# Notebook: a nanobody against the phosphocarrier protein HPr

Target, phosphocarrier protein HPr from Collinsella: MYSKTTTIVNASGLHARPAAVFAKQAGAYESKVTIRNITKASSALDATSMLSIMMLAAKQGDEVEIAAEGADEEKAVDELVQLLEDGCGE

Starting nanobody: QVQLVESGGGLVQAGGSLRLSCAASRSITGIVEMGWYRQAPGKQRELVADIDILGSTEYADSVKGRFTIARDNAKNTAYLQMNSLKPEDTAVYYCNAFGFGPTLYDLWGQGTQVTVSS

Folding the sequences together gives this model.
């Protein structure tokens, strides 16, 4: 199991577009990937579910944790953290 | 192939109203956001309004209080009610649908002209 934290940079938070971009990429790994909103003390949710990501209510400046377990867990976490830091295409 | 089709554009006097509609040419699943963008000659395309599957909306500051976006989930149709129109609202208005089907998709309509005269 491997995990990292990062800060949400999107001005409107993890709304529909960035959530969908993130979920799509999270689904491309062999590892099971979860995300939780540390700032709002949420449970860890399925990172491949766009609706779950939107329900985190992660706003700009919130801290989130990305965790993965599987053969590519380090690649998955590192790349997904980078995707969040890049704004998920925004 | 799925295409978005806008309707309801046209010529209107300042202070008037128009209602734009946007529908897919065939059934489509997985839409997570629909929106309206506009482009005036010589300018970049800009967001006017969008609405996601949870009903959350976003508006450009220039249209807040005058424009309202709505979505009919059963028909996968988006509407833009444009009230108190001004000459500066003159543009081609484009419908956009962003979704998560087998792959991500980002569909655009051909645009509908809105012209607001003084």
């Amino acid at each position: 199991m491997y995990s990292k934290t990062t800060t949400i940079v999107n001005a409107s938070g993890l709304h529909a577009r960035p959530a969908a971009v993130f979920a799509k990429q999270a689904g491309a790994y062999e590892s099971k990937v979860t995300i939780r909103n540390i700032t709002k003390a949420s449970s860890a949710l399925d990172a491949t579910s766009m609706l779950s990501i939107m329900m985190l209510a992660a706003k700009q400046g919130d801290e989130v944790e990305i965790a993965a377990e599987g053969a590519d867990e380090e690649k998955a976490v590192d790349e997904l953290v980078q995707l969040l830091e890049d704004g998920c295409g925004e | 192939q799925v295409q978005l089709v806008e309707s309801g554009g046209g010529l209107v006097q300042a202070g008037g109203s128009l209602r734009l509609s946007c529908a897919a040419s065939r059934s489509i699943t997985g839409i997570v956001e629909m929106g309206w963008y506009r482009q005036a000659p010589g300018k970049q395309r800009e967001l006017v309004a969008d609405i996601d599957i949870l009903g959350s909306t976003e508006y450009a500051d220039s249209v807040k209080g005058r424009f309202t976006i709505a979505r009919d989930n059963a028909k996968n149709t988006a509407y833009l009610q444009m009230n108190s129109l001004k000459p500066e609202d003159t543009a081609v208005y484009y419908c956009n649908a962003f979704g998560f089907g087998p792959t991500l998709y980002d569909l655009w309509g051909q645009g509908t002209q809105v012209t607001v005269s003084s």

Every structure and every change in binding described here was computed by a model; none was measured.

## 1. T103D with L104V

Two neighbouring residues in CDR3 of the binder were changed together. Thr103 made only slight contact with the target's Lys24. Leu104 did more, lying against Ala20, Val21 and Lys24 on a helix of the target.

The pair of substitutions is predicted to weaken binding, so the starting sequence remained the working design. The model gave no dependable placement for the variant, and its new contacts cannot be read. Valine is smaller than leucine and may have filled the space against Ala20 and Val21 less well. Because both residues changed at once, the loss cannot be assigned to either.

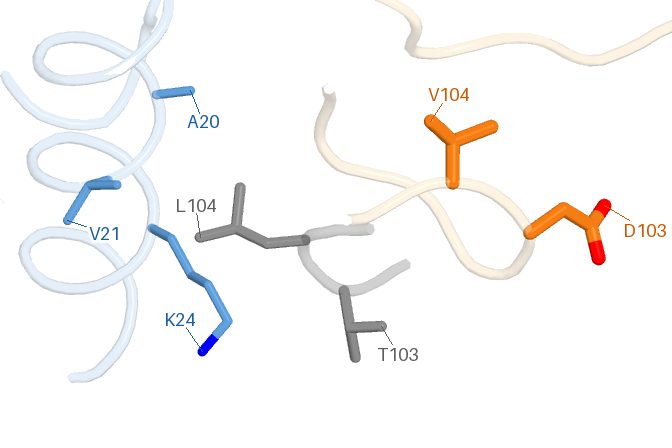
Close-up of L104V and T103D, the variant laid onto the earlier design's pose, near target residues Ala20, Val21 and Lys24 (old side chains gray, new ones orange, target blue). Only one of the repeated predictions is pictured each time, with dashes for its possible hydrogen bonds; only those that persist from model to model count as bonds in the text.

## 2. N96R

Asn96, at the start of the binder's CDR3, formed a hydrogen bond to the target's Arg17. The substitution put a long, positively charged arginine in place of this small, neutral, polar side chain.

The predicted effect on binding was negative, and Asn96 was kept. The variant's pose was too uncertain to show what Arg96 would touch. The likely reason is charge: the new arginine would sit near Arg17, which is also positive, and the two should repel each other.

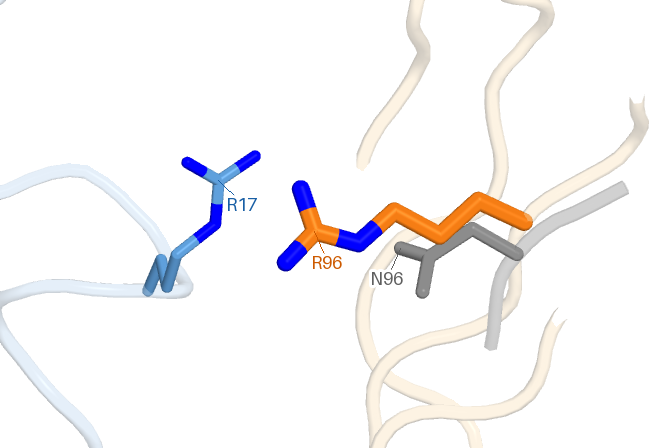
Close-up of N96R beside target residue Arg17.

## 3. I53L

Ile53 lies in CDR2 of the binder, where it rested against Leu51 of the target. Leucine has the same number of carbons and is just as greasy, but it branches at a different point.

By the model, the variant was about as likely to bind as the working design, so Ile53 stayed. Leu53 kept the contact with Leu51 and added one with Met50. That extra contact brought no clear gain. Both side chains are hydrophobic and equal in size, which probably explains why this part of the target accepted either one.

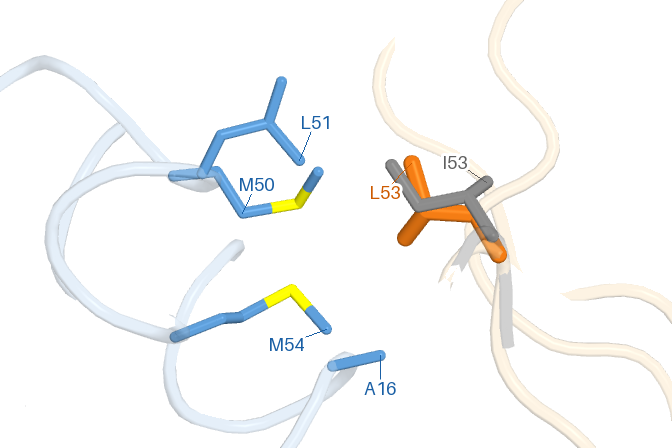
Close-up of I53L, with target residues Ala16, Met50, Leu51 and Met54.

## 4. E58R

Glu58, at the far end of the binder's CDR2, made only a glancing contact with Ser12, in a loop of the target. The substitution reversed its charge and gave it a longer side chain.

This design is predicted to bind better than the one before it. E58R was carried forward, and the working design now had Arg58. In the model, Arg58 formed a hydrogen bond to Ser12. A plausible reading is that the longer polar side chain reached a polar loop residue that glutamate had hardly used.

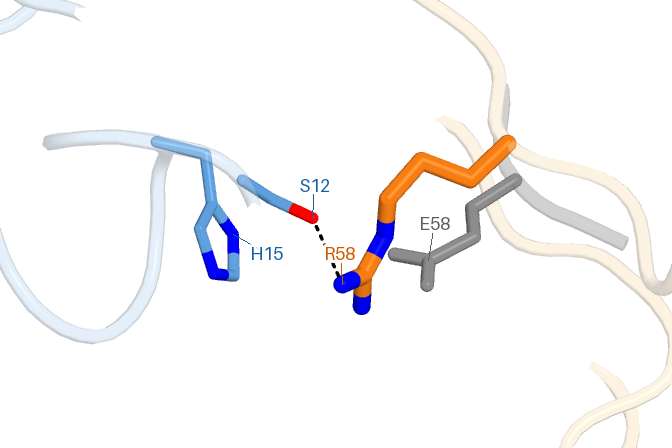
Close-up of E58R, with target residues Ser12 and His15.

## 5. L54M with F98Y

This design changed two separate loops of the binder. In CDR2, Leu54 sat against Leu51 and Met54 of the target. In CDR3, Phe98 lay against the target's Arg17. Methionine is more flexible than leucine, and tyrosine is phenylalanine with an added hydroxyl group.

Together the substitutions are predicted to diminish binding, and neither was kept. No trustworthy pose came with the result, so the contacts do not explain it. One possibility is that the added hydroxyl was poorly accommodated, but L54M could equally be responsible. The two were not separated.

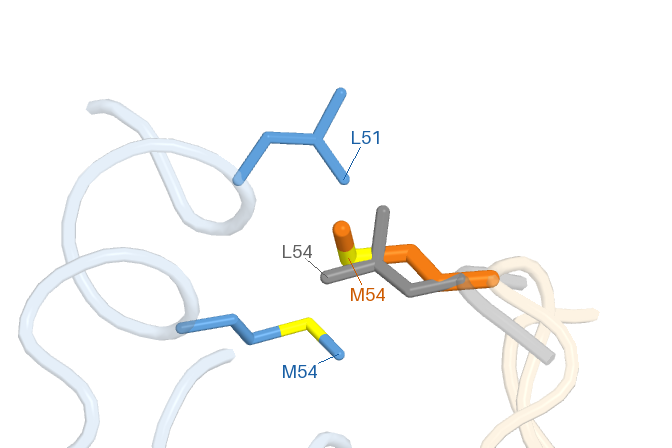
Close-up of L54M, with target residues Leu51 and Met54.

## 6. F100W

Phe100, near the middle of the binder's CDR3, was in contact with Ala20, Lys24 and Met50 of the target. Tryptophan keeps the aromatic character and offers a larger surface.

The model predicted no clear change in binding, and Phe100 was retained. Trp100 held all three contacts and gained Ala23. The larger ring system evidently fitted in the model, as its size would allow it to reach one more small residue, yet the wider contact was not matched by a predicted gain.

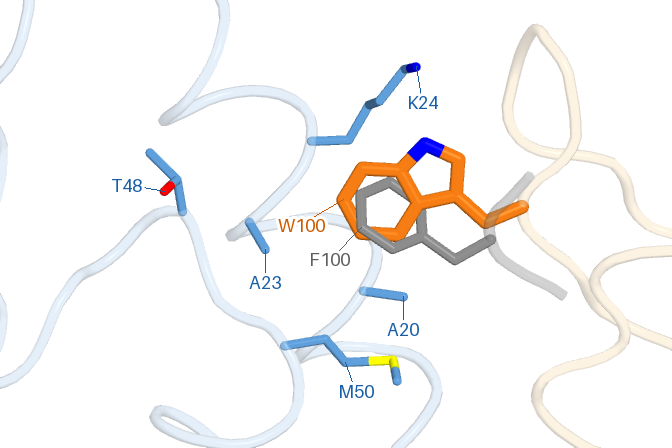
Close-up of F100W, with target residues Ala20, Ala23, Lys24, Thr48 and Met50.

## 7. D52L with R58S

Both substitutions fell in the binder's CDR2. Asp52 touched Ala16 and Met54 of the target, while Arg58 formed its hydrogen bond to Ser12. The first change swapped an acid for a greasy side chain, and the second replaced a long, charged side chain with a short, neutral one.

Binding is predicted to be far weaker, and the working design was left as it was. The variant had no reliable modelled pose. Serine is probably too short to replace the reach of Arg58, and leucine removes the negative charge at position 52. This pair alone does not show how much each change cost.

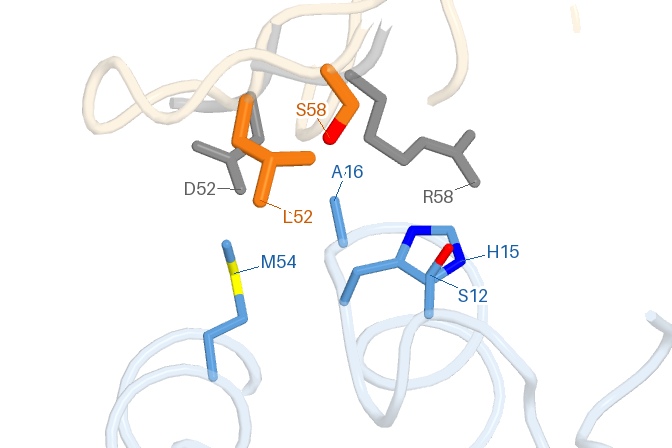
Close-up of R58S and D52L, the variant laid onto the earlier design's pose, with target residues Ser12, His15, Ala16 and Met54.

## 8. V32L with E33D

These adjacent residues belong to the binder's CDR1. Val32 sat against Ala16 and Met50 of the target. Glu33 touched Ala16 and formed a salt bridge with Arg17. Leucine is one carbon larger than valine, and aspartate is one carbon shorter than glutamate.

The pair is less likely to bind, by the model, and was dropped. Its interface could not be modelled with confidence. The shorter acid may have fallen short of Arg17 although its charge was unchanged, but the larger residue at position 32 changed at the same time, so this remains a guess.

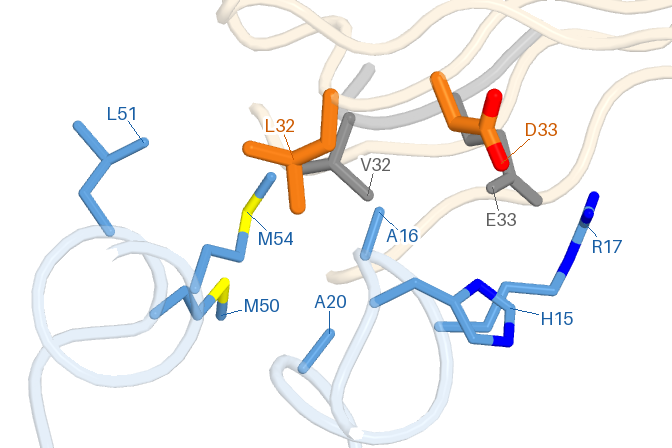
Close-up of E33D and V32L, with target residues His15, Ala16, Arg17, Ala20, Met50, Leu51 and Met54.

## 9. D52W

Here Asp52 was changed alone. As before, it was in contact with Ala16 and Met54 of the target. Tryptophan is much bulkier, and it carries no charge.

The substitution is predicted to weaken binding by a large margin, and Asp52 stayed. The model could not settle on a pose, so any contacts made by Trp52 are unknown. The result does show that changing this position by itself can be very costly. Loss of the acid, the added bulk, or both could be the cause.

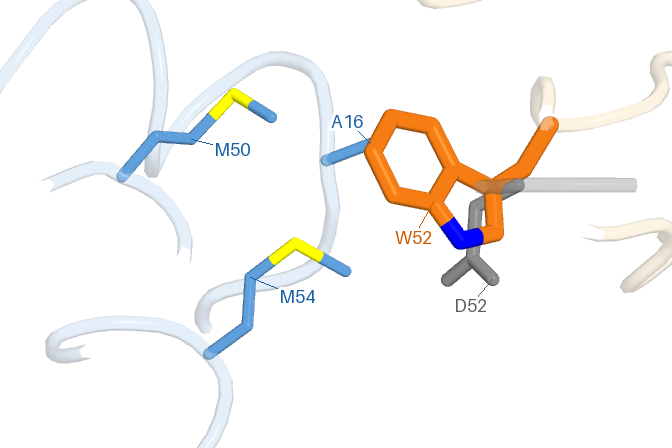
Close-up of D52W, with target residues Ala16, Met50 and Met54.

## 10. P102L

Pro102 is in the binder's CDR3 and had no steady contact with the target. Leucine removes the rigid proline ring and puts a flexible, hydrophobic side chain in its place.

The model saw little difference in binding, and Pro102 was kept. Leu102 made no steady contact either. Elsewhere in the loop, Phe98 gained a contact with the target's Ala20, without any clear benefit to the prediction. With position 102 itself away from the target, a small effect is unsurprising.

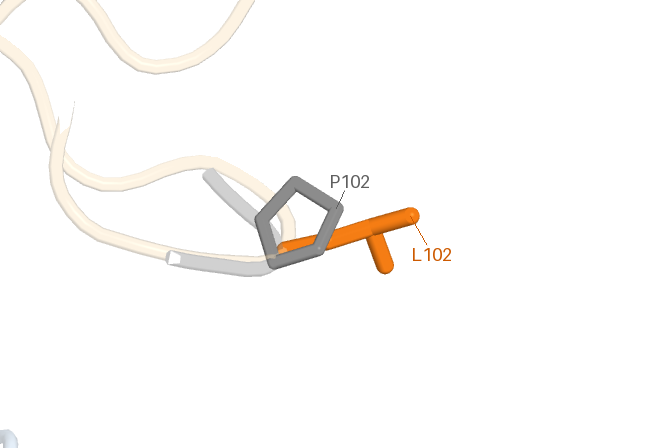
Close-up of P102L, where no target residue is close enough to be drawn.

## 11. G99I with F100W

F100W returned, this time alongside a change at its neighbour in CDR3. Gly99 made no steady contact with the target, whereas Phe100 touched Ala20, Lys24 and Met50. Isoleucine gives position 99 a bulky, branched side chain where there had been none.

The pair is predicted to boost binding greatly. Both substitutions were carried forward, giving a working design with Arg58, Ile99 and Trp100. Trp100 touched Ala20, Ala23 and Lys24, and the binder's Val32 gained Ala20. Ile99 itself touched nothing steadily. Since F100W alone had made no clear difference, the gain points to Ile99 or to the combination. Isoleucine may have made the loop less flexible than glycine did, but the contacts do not prove it.

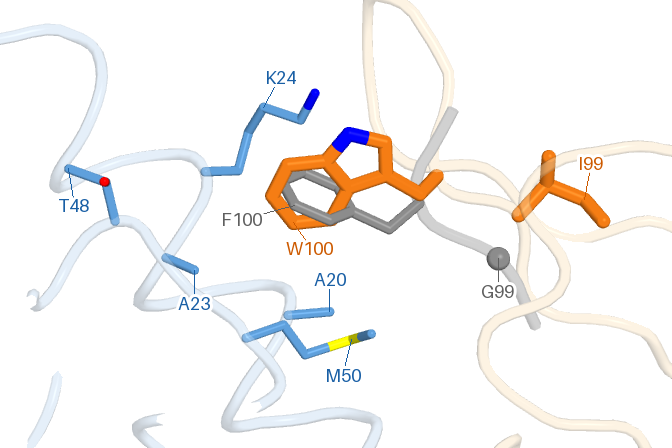
Close-up of F100W and G99I, with target residues Ala20, Ala23, Lys24, Thr48 and Met50.

## 12. R58Q with F98D

Arg58 now formed a hydrogen bond to Ser12 and also lay against His15 of the target. Phe98 was in contact with Arg17 and Val21. Glutamine is polar but shorter than arginine and uncharged; aspartate replaces a large aromatic ring with a small acid.

Binding is predicted to fall sharply, and neither substitution was adopted. The variant's pose was not dependable. An acid near Arg17 might look attractive on charge alone, but aspartate would lose the broad hydrophobic surface that Phe98 offered to Val21. That is a likely part of the loss, though R58Q may have contributed.

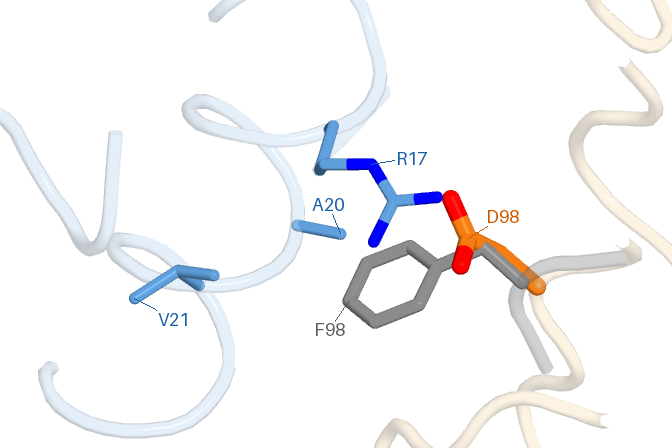
Close-up of F98D, the variant laid onto the earlier design's pose, with target residues Arg17, Ala20 and Val21.

## 13. P102L

The substitution at position 102 was tried again, now beside Ile99 and Trp100. Pro102 made only marginal contact with the target's Lys24.

In this setting the predicted effect was positive, and Leu102 joined the working design. Its own contact with Lys24 was as slight as proline's, so the contacts do not account for the improvement. The same substitution had made no clear difference before Ile99 and Trp100 were present, which suggests that its value depends on the surrounding loop.

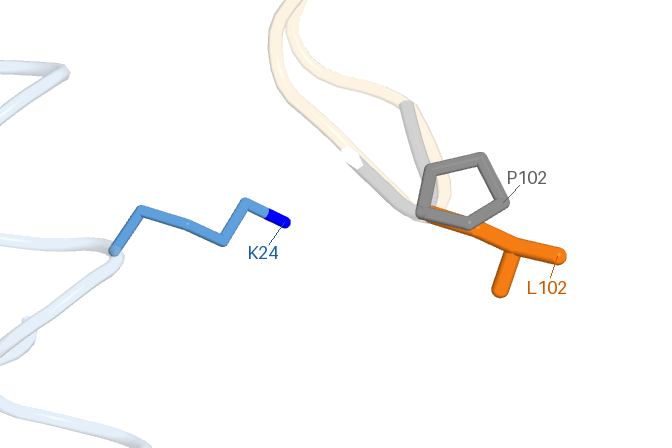
Close-up of P102L, with target residue Lys24.

## 14. D52E

Asp52 of the binder, still against Ala16 and Met54, was replaced by the other acidic residue. Glutamate keeps the negative charge and is one carbon longer.

The model rated the two designs about equal, and Asp52 was kept. The side chain of Glu52 formed a hydrogen bond to the backbone of the target's Ala16 and remained in contact with that residue. Its own contact with Met54 was gone, but the binder's Ile53 now touched Met54, while Trp100 lost Met50. These exchanges may have balanced out. Keeping an acid here was far less costly than D52W had been.

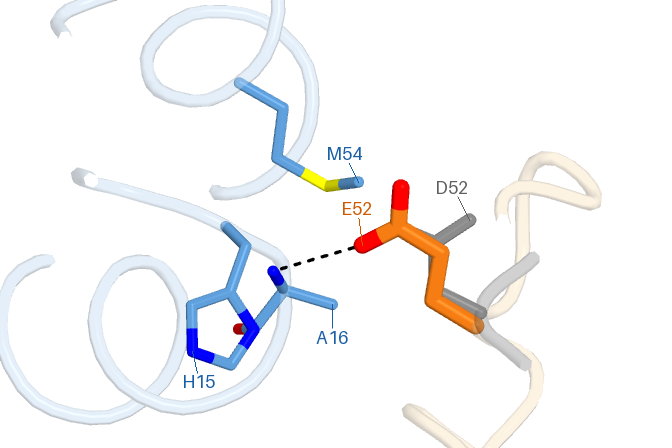
Close-up of D52E, with target residues His15, Ala16 and Met54.

## 15. W100G

Trp100 lay against Ala20, Ala23, Lys24 and Met50 of the target. Glycine removes the whole side chain.

This design is predicted to bind far more weakly, and Trp100 stayed. Gly100 made no steady contact. The effects spread: Val32 lost Ala16 and Ala20, and the backbone hydrogen bond from the binder's Gly101 to Lys24 disappeared, although the backbone of Leu102 formed one to Lys24 instead. The simplest explanation is the loss of a large aromatic surface that covered several target residues at once.

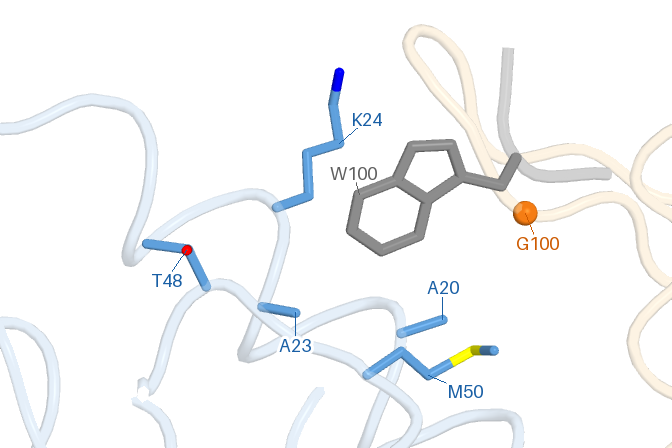
Close-up of W100G, with target residues Ala20, Ala23, Lys24, Thr48 and Met50.

## 16. D106W

Asp106, towards the end of the binder's CDR3, formed a salt bridge with the target's Arg17. Tryptophan is large and aromatic but has no charge to offer.

The substitution is predicted to diminish binding severely, and Asp106 was retained. Trp106 still touched Arg17, and Glu33 gained contact with it too. However, the salt bridge from position 106 was gone, Asn96 lost its hydrogen bond to Arg17, and Arg58 came close enough to Arg17 to place like charges near each other. Contact alone probably could not replace the lost negative charge.

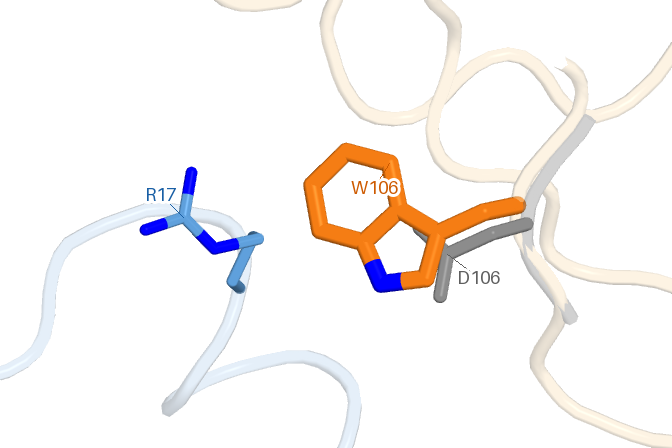
Close-up of D106W, with target residue Arg17.

## 17. L104I

Leu104 of the binder rested against Ala20, Val21 and Lys24 of the target. Isoleucine matches leucine in size and greasiness, differing only in where the side chain branches.

Binding is nevertheless predicted to be much weaker, and Leu104 was kept. Ile104 touched the same three residues. The visible differences lay elsewhere: Val32 lost Ala16 and Ala20, while Phe98 gained Ala20 and the backbone of Leu102 formed a hydrogen bond to Lys24. The changed branching may have disturbed how the loop settled, but the contacts only partly explain so large a drop.

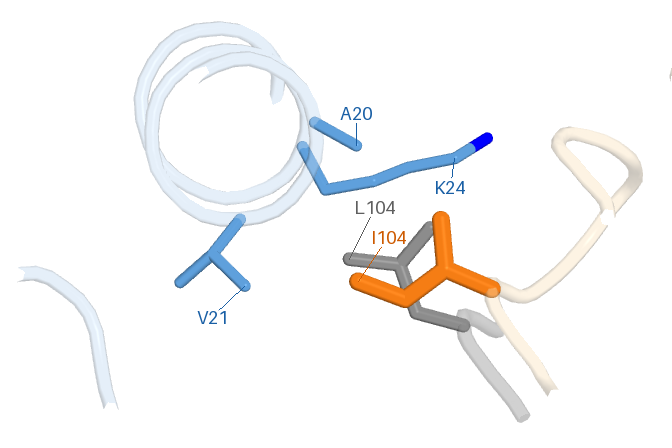
Close-up of L104I, with target residues Ala20, Val21 and Lys24.

## The best design

The best design carried four substitutions, E58R, G99I, F100W and P102L, and is predicted to bind far better than the starting nanobody.

Best nanobody: QVQLVESGGGLVQAGGSLRLSCAASRSITGIVEMGWYRQAPGKQRELVADIDILGSTRYADSVKGRFTIARDNAKNTAYLQMNSLKPEDTAVYYCNAFIWGLTLYDLWGQGTQVTVSS

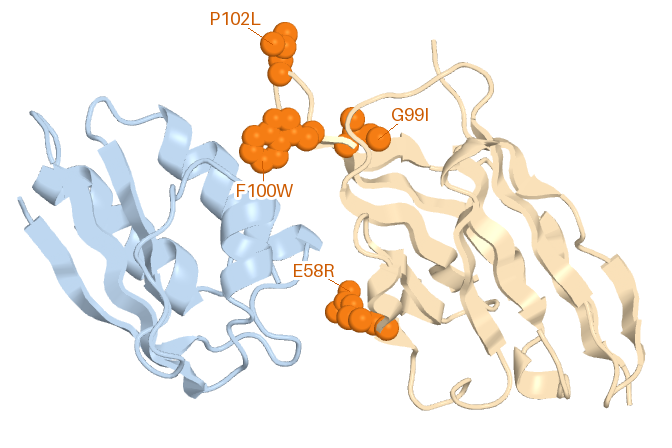
The whole final complex, with the target pale blue, the binder pale orange and the side chains that differ from the start shown as orange spheres.

## What this target wants from a binder

The predictions favor a binder that covers the greasy surface formed by the target's Ala16, Ala20, Val21, Met50, Leu51 and Met54, while meeting the positive charges of Arg17 and Lys24 beside it.

In CDR3, position 100 calls for a large aromatic side chain. Phenylalanine and tryptophan were rated alike when swapped alone, and glycine in place of tryptophan was very costly. Position 104 favors leucine specifically, since even isoleucine was predicted to be much worse. Isoleucine at position 99 helped in company with Trp100, and leucine at 102 helped only once both were present. Neither residue made more than slight contact, so their benefit may come through the loop itself.

Around Arg17, the predictions favor an acid at position 106 and a neutral, polar asparagine at 96. Adding a positive charge at 96 is best avoided. Glutamate at 33 also formed a salt bridge there, but its shorter relative was tried only together with V32L, so the need for that exact length is unproven.

In CDR2, position 52 wants an acid: aspartate and glutamate were rated about equal, while tryptophan was far worse. Position 53 accepts isoleucine or leucine. Arginine at 58 suits the region of Ser12 and His15 better than glutamate did; serine and glutamine there were tested only alongside other changes.

Leu54 and Phe98 both lie against the target, but their replacements were always paired with another substitution. Keeping them is the cautious choice, not a demonstrated requirement. The broader lesson is that matching a list of contacts is not enough: charge, side-chain shape and the neighbouring loop residues all affected the predicted result.